# Fitting a nanobody to the strand surface of a Rhizobium DUF1120 protein

The chemical problem at this site is that nonpolar and charged side chains share the same β-strands. The target, a DUF1120 domain-containing protein from Rhizobium, mixes valines and isoleucines with glutamates, lysines and threonines, so a binder covering one kind also has to accommodate the others.

Target sequence: MSKALLTASLLISLMATYQTLASEASFLNAMQGSYVGRGIVRLRTNLEPIKVKCRFRSSATASSLSLSGSCAGLVVISKKISADIRLAGTRYKGTYLGAGTGPAALSGKRLGNAIAFSVRWAKNVNGDRDATLTVEKVGAAGLTLKTTDRDPKTGKLVITSEIVMTRR

Starting nanobody: QVQLVESGGGLVQAEGSLRLSCLVSGDTVHLTTAGWYRQAPGKQREFVARIALSDFREYADSVRGRFTISKDNSKKTLYLQMGSLQPEDTAVYYCRLFTTRDYWGQGTQVTVSS

Predicted starting complex, target first:
């Protein structure tokens, strides 16, 4: 009796773990490819947004996603952006380059079709080292990158970038 | 607290048109990409269209050319103009704000008769 119950419990646990890894691998693989997009960027939380055009590439493994590219506006020279993320247990961790302040640490979790990250800048950006980054798969070919930070004067949350992209 | 309320659904004959509205109310900290999804009976909720803060628009292939998404920021309202409706477009239509917390409306039924 006890051996059969232990064996069945182990098999159920292994199948559930395998299903979870396959689900995350499928999610990450669905986001790989080449993307073109448009968006807005605010250089600071208190400045007007700048419209940008962006090109990105992403590559995936069963447990990681590497996203890199650049955005350019009419008056803003091309700025490189990258995110390298990996699944570590039940959470996602990684590195983000995009604010011109050096590498930022990412820690986050899967929420539906998105990964919602806490961002920890290498140095102060908009008054502290904290922000958020969301990476979201939308429909069959859509991808959205969004950063949000708190304005140090007003205390209000401000979208500091939003890039809406389509796989080509 | 943010609320989304859809309206404009109903019964329409094939090849007909409907305009859906989504009123965003409450204390909105920020607006982002907004969009429409739909769910037919027995099927998963599927993406229909979205409009970004930059006004870039994206459509599912099944509705491209027939549906038009738009917004009026002064009225805090998202619209979906649906033309050339077919029975396959029958579903509950939901509006959504693409925020970290995700806000969804309650849905409005669209029924297209043949």
């Amino acid at each position: 009796m006890s051996k059969a119950l232990l064996t069945a419990s182990l098999l159920i646990s292994l199948m559930a773990t395998y299903q979870t890894l396959a689900s995350e691998a499928s999610f990450l693989n669905a986001m790989q490819g080449s993307y073109v997009g448009r968006g807005i960027v605010r250089l600071r939380t208190n400045l007007e947004p700048i419209k940008v055009k962006c090109r990105f590439r992403s590559s995936a493994t069963a447990s990681s996603l590497s996203l890199s590219g650049s955005c350019a506006g009419l008056v803003v020279i091309s700025k490189k952006i990258s995110a390298d993320i990996r699944l570590a247990g039940t959470r996602y961790k990684g590195t983000y380059l995009g604010a011109g302040t050096g590498p930022a640490a990412l820690s986050g979790k899967r929420l539906g079709n998105a990964i919602a990250f806490s961002v920890r800048w290498a140095k102060n950006v908009n008054g502290d080292r904290d922000a958020t980054l969301t990476v979201e798969k939308v429909g069959a070919a859509g991808l959205t990158l969004k950063t949000t930070d708190r304005d140090p004067k007003t205390g209000k949350l401000v979208i500091t970038s939003e890039i809406v992209m389509t796989r080509r | 607290q943010v609320q989304l309320v859809e309206s404009g659904g109903g019964l329409v004959q094939a090849e007909g048109s409907l305009r859906l509205s989504c009123l965003v109310s409450g204390d909105t900290v920020h607006l982002t990409t907004a969009g429409w999804y739909r769910q037919a009976p027995g099927k998963q909720r599927e993406f229909v269209a979205r409009i970004a803060l930059s006004d870039f628009r994206e459509y599912a292939d099944s509705v491209r050319g027939r549906f038009t998404i738009s917004k009026d920021n002064s009225k805090k309202t998202l619209y979906l103009q649906m033309g050339s409706l077919q029975p396959e477009d029958t579903a509950v239509y939901y509006c959504r704000l693409f925020t970290t917390r995700d806000y969804w409306g309650q849905g409005t039924q669209v029924t297209v008769s043949s």

Numbering runs sequentially along each chain and follows no antibody scheme. All structures are computed, and every effect comes from comparing predicted interfaces, with nothing measured. Each step mutates the parent sequence, meaning the best design so far.

## Step 1: T100V

Applied to this binder, T100V is predicted to benefit binding. In CDR3, Thr100 only grazes the target's Thr134 and Lys146, whereas valine rests against target Thr148. Replacing a hydroxyl with a methyl keeps the branched shape and plausibly improves nonpolar contact. Binder Glu58 also gains a hydrogen bond to target Thr166. The mutation is kept.

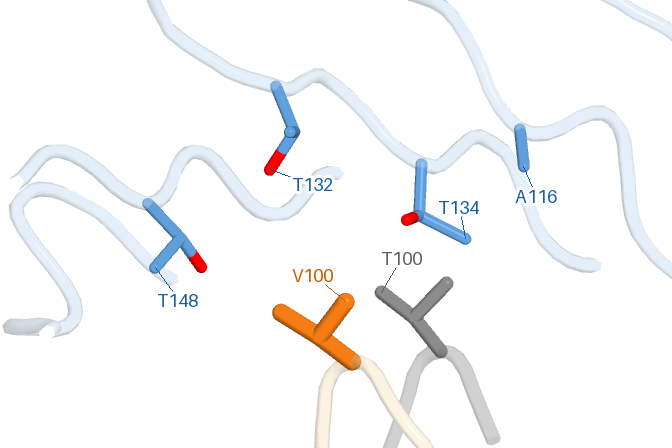
T100V near target Thr134 and Thr148, with the old side chain gray, the new one orange and target residues blue. In every panel, a dashed line is a polar contact in that particular model; some don't hold up in repeat predictions, and the text doesn't count them.

## Step 2: T32L and S54Y

With T32L and S54Y in place, predicted binding falls sharply. In the parent sequence, CDR1 Thr32 skims target Lys146, Ile159 and Glu162, while CDR2 Ser54 lies against target Gly39. The variant cannot be placed reliably. Tyrosine may be too bulky so near the target backbone, but either mutation could be responsible, and both are dropped.

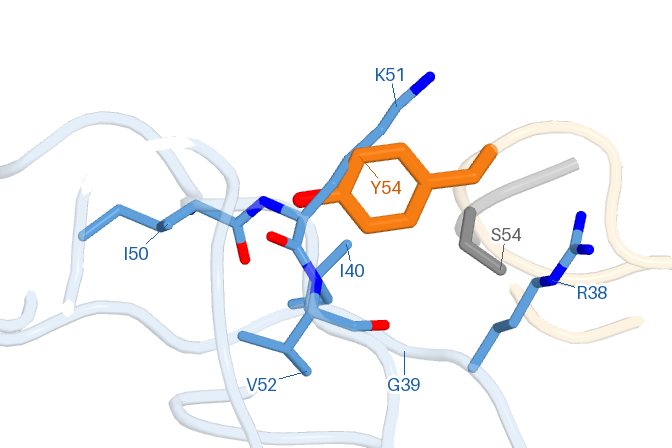
S54Y laid onto the earlier design's pose, beside target Arg38, Gly39, Ile40 and Lys51.

## Step 3: T32Y, R50K and E58T

The combination of T32Y, R50K and E58T, compared with the parent sequence, is predicted to reduce affinity greatly. Besides enlarging the lightly engaged Thr32, it alters two CDR2 contacts: Arg50 touches target Val138 and Val164 and hydrogen-bonds to Thr144, and Glu58 hydrogen-bonds to target Thr166. No convincing complex emerges to show which change matters, and none is retained.

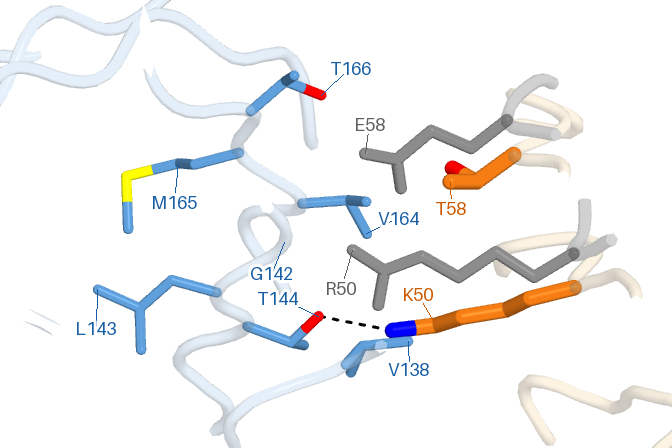
R50K and E58T with target Val138, Thr144, Val164 and Thr166.

## Step 4: S54R

Relative to the parent sequence, S54R is expected to bind far worse. Serine fits closely against target Gly39, while the arginine variant has no dependable binding geometry. A long cation may be both crowded here and repelled by target Arg38 and Lys51. Ser54 stays.

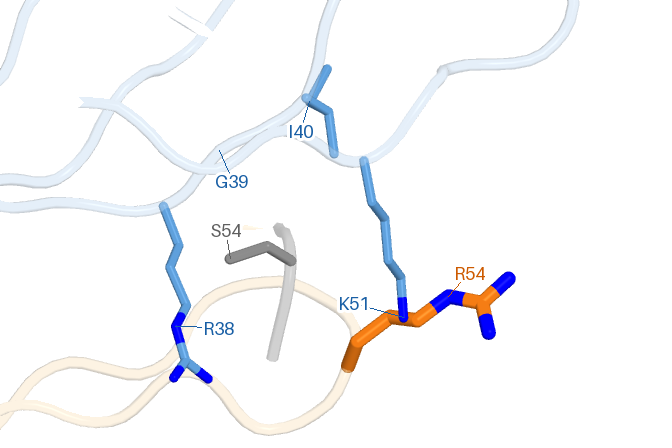
S54R superimposed on the earlier design's pose, near target Arg38, Gly39 and Lys51.

## Step 5: T33A and A52T

The binder with T33A and A52T is a much weaker predicted hit than the parent sequence. CDR1 Thr33 hydrogen-bonds to target Glu162 through both backbone and side chain, and CDR2 Ala52 sits on target Val164. The variant's placement is uncertain. Losing the hydroxyl at 33 or crowding position 52 could each explain this, and the pair is discarded.

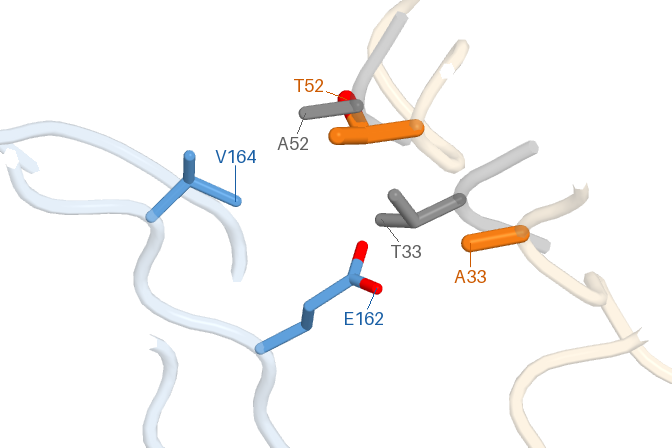
T33A and A52T with target Glu162 and Val164.

## Step 6: F56N

For the binder carrying F56N, modelled association is strongly disfavored relative to the parent sequence. The CDR2 ring lies against target Arg38 and Val164, and with asparagine there is no trustworthy pose. A small polar amide probably cannot replace that broad nonpolar surface, so Phe56 remains.

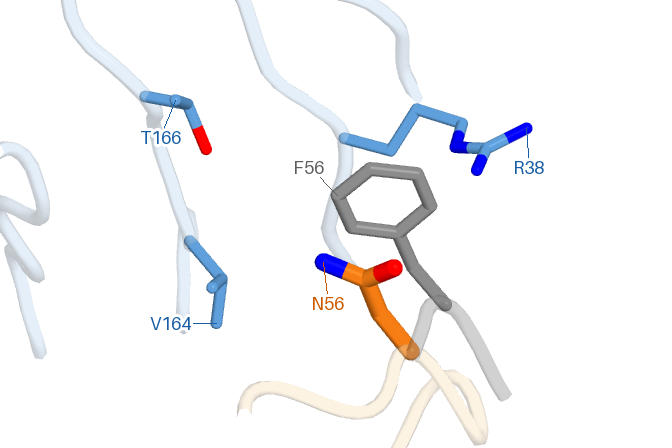
F56N with target Arg38, Val164 and Thr166.

## Step 7: E58L

Applied to this binder, E58L is predicted to be highly beneficial for binding. Glutamate offers a hydrogen bond to target Thr166, while leucine nestles against Val138, Val164 and Thr166. This largely nonpolar patch plausibly prefers a hydrocarbon to a carboxylate that is costly to strip of water.

Elsewhere in the binder, Arg50 trades contact with target Val164 for a salt bridge to Glu136, Ser54 reaches target Arg38, and Phe56 reaches target Gly37. Binder Phe98 loses its backbone hydrogen bond to target Lys146. E58L is carried forward.

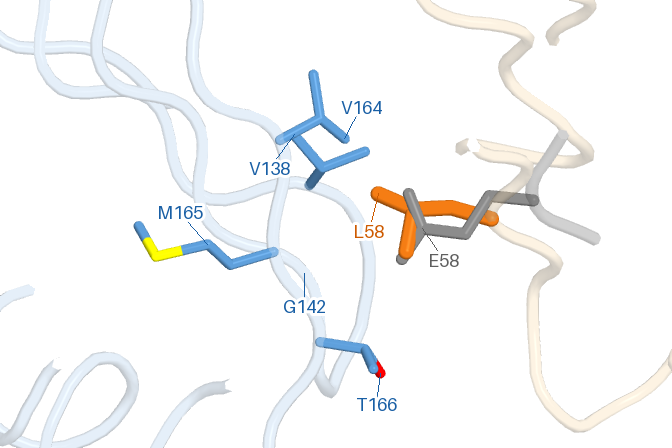
E58L with target Val138, Val164 and Thr166.

## Step 8: S54A and F98A

With S54A and F98A in place, computed binding falls. Ala54 loses serine's contacts with target Arg38 and Gly39. In CDR3, Phe98 only brushes target Glu136 and Ile159, and alanine only brushes Lys146. Binder Phe56 also leaves target Gly37, and Leu58 leaves target Val164. CDR2 appears to loosen, though neither mutation can be singled out. Both are dropped.

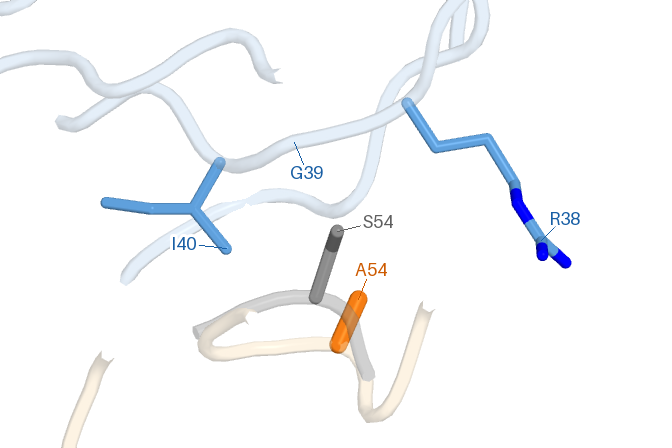
S54A with target Arg38, Gly39 and Ile40.

## Step 9: S54A and F98Y

S54A with F98Y, compared with the parent sequence, is predicted to reduce affinity substantially. Ala54 meets target Lys51 instead of Arg38 and Gly39, while Tyr98 remains marginal, near target Glu136, Lys146 and Ile159. Binder Phe56 loses target Gly37 and Met165. Because this step and the previous one share S54A, serine may help seat CDR2 in a way that small size alone cannot, although position 98 changes both times. The parent sequence stands.

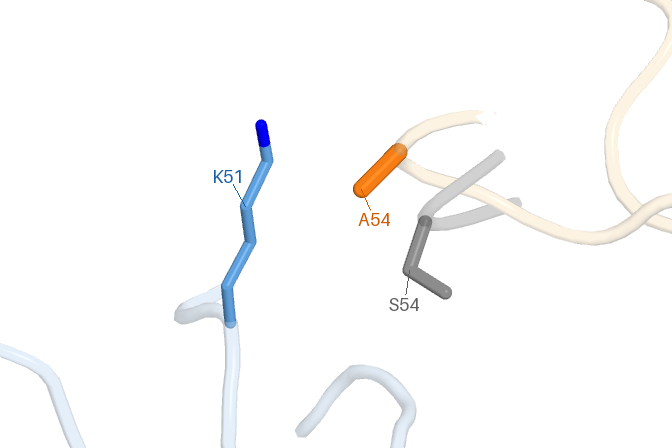
S54A near target Lys51, with the old binder laid onto the new pose.

## Step 10: H30D

Relative to the parent sequence, H30D is expected to bind about the same. Neither residue at this CDR1 position makes lasting contact with the target, which probably explains the indifference. His30 is retained.

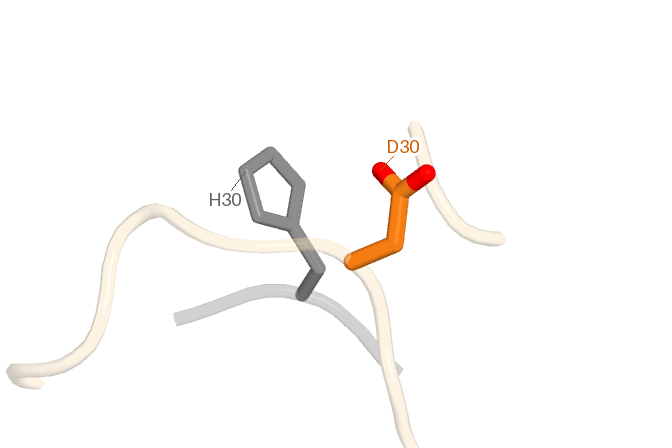
H30D, with no target residue close enough to draw.

## Step 11: R50D

The binder with R50D is a far weaker predicted hit than the parent sequence. Arg50 forms a salt bridge with target Glu136, leans on Val138 and hydrogen-bonds to Thr144. The aspartate variant finds no reliable pose, plausibly because a short anion covers little surface and is repelled by target Glu136 and Glu162. It is rejected.

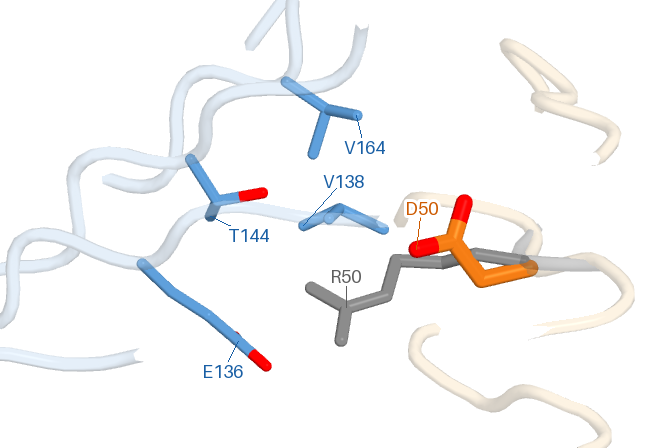
R50D laid onto the earlier design's pose, with target Glu136, Val138, Thr144 and Val164.

## Step 12: L53H, S54Q and V100K

For the binder carrying L53H, S54Q and V100K, predicted association is heavily disfavored relative to the parent sequence. CDR2 Leu53 contacts target Ile40, Ile159 and Glu162, with a backbone hydrogen bond to the last. Ser54 adjoins target Arg38 and Gly39, and Val100 now rests on target Leu157 and Val158.

The variant has no credible placement. Putting polar groups on two hydrophobic patches and enlarging position 54 could all contribute. None is kept.

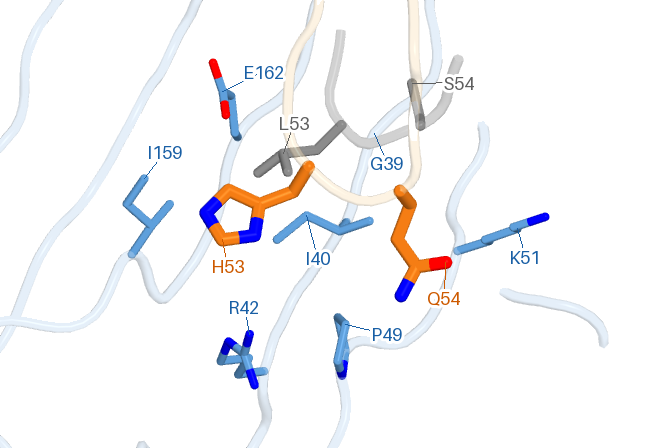
L53H and S54Q with target Gly39, Ile40, Ile159 and Glu162.

## Step 13: T33S and T99N

Applied together, T33S and T99N are predicted to benefit binding. Ser33 keeps the hydrogen bond to target Glu162 while giving up threonine's packing, and CDR3 Asn99 preserves a backbone hydrogen bond to target Lys146. These contacts alone do not explain the gain.

New charge pairs might: binder Asp55 bridges to target Lys51, and Arg50 switches to target Glu162, leaving Glu136, Val138 and Thr144. Both mutations join the parent sequence.

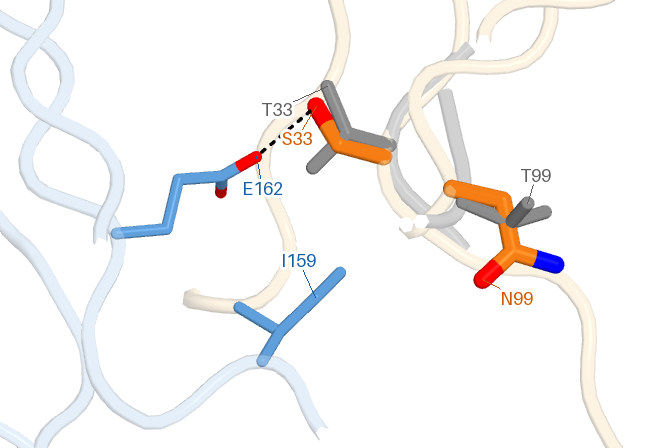
T33S and T99N with target Ile159 and Glu162.

## Step 14: T32G, A52G and F98M

With T32G, A52G and F98M in place, modelled binding rises. Position 32 has no stable contact before or after. Gly52 only skirts target Glu162 and Val164, where alanine pressed against Val164, and Met98 is peripheral like phenylalanine, grazing target Lys146 and Ile159.

Meanwhile, binder Arg50 adds a salt bridge to target Glu136 and contact with Thr144, and Leu58 settles onto target Val164, although Asp55 loses target Lys51. Trimming side chains may let neighbors fit better, but the credit belongs to the set. All three are kept.

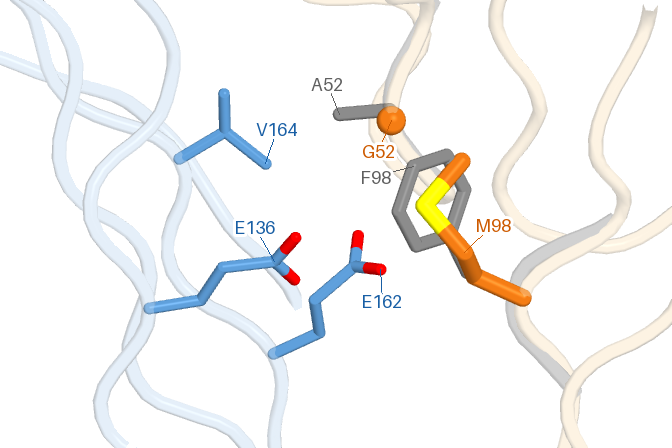
A52G and F98M with target Glu136, Glu162 and Val164.

## Step 15: R50F

R50F, compared with the parent sequence, is predicted to roughly preserve affinity. Phenylalanine gives up the salt bridges to target Glu136 and Glu162, keeps contact with Thr144 and adds Val164. Nonpolar packing apparently compensates, suggesting that positive charge is dispensable here. With no clear gain, Arg50 stays.

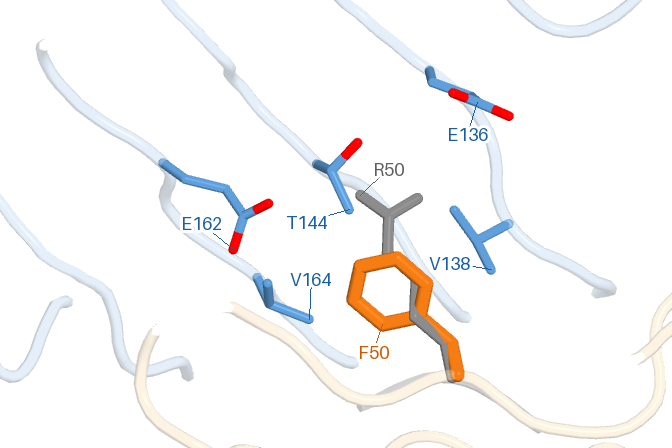
R50F with target Glu136, Thr144, Glu162 and Val164.

## What this target wants

The best design comes from step 14 and carries T32G, T33S, A52G, E58L, F98M, T99N and T100V. It is predicted to bind far better than the start, with a confidently modelled interface.

Final sequence: QVQLVESGGGLVQAEGSLRLSCLVSGDTVHLGSAGWYRQAPGKQREFVARIGLSDFRLYADSVRGRFTISKDNSKKTLYLQMGSLQPEDTAVYYCRLMNVRDYWGQGTQVTVSS

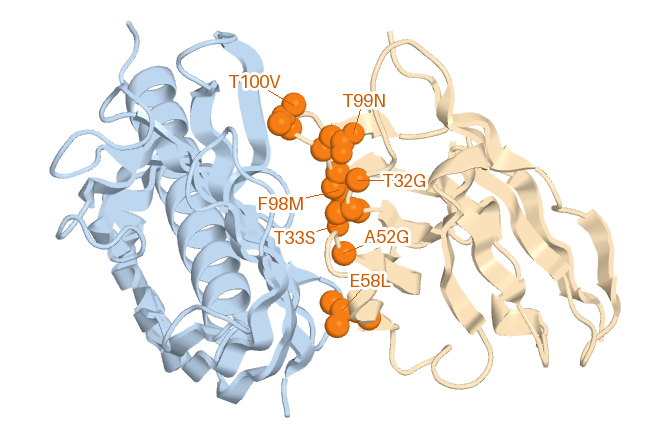
The final complex, with the target pale blue, the binder pale orange and side chains that differ from the start as orange spheres.

The predictions favor hydrophobic side chains over the target's nonpolar patches. The clearest cases are binder Leu58 on target Val138, Val164 and Thr166, Phe56 across target Gly37, Arg38, Val164 and Met165, and Val100 on target Thr148, Leu157 and Val158. Binder Leu53 and framework Phe47 extend this coverage, though neither is tested alone.

The favored design also gives the target's charges partners: a hydroxyl at binder position 33 for Glu162, binder Arg96 for Glu136, and the backbone at 99 for Lys146. Position 50 accepts arginine or phenylalanine, both large with flat ends. Serine fares best at 54, and Gly32, Gly52 and Met98 are favored as a group.

The predictions argue against acidic residues at binder positions 50 and 58, a small polar replacement at 56, and bulky residues at 54.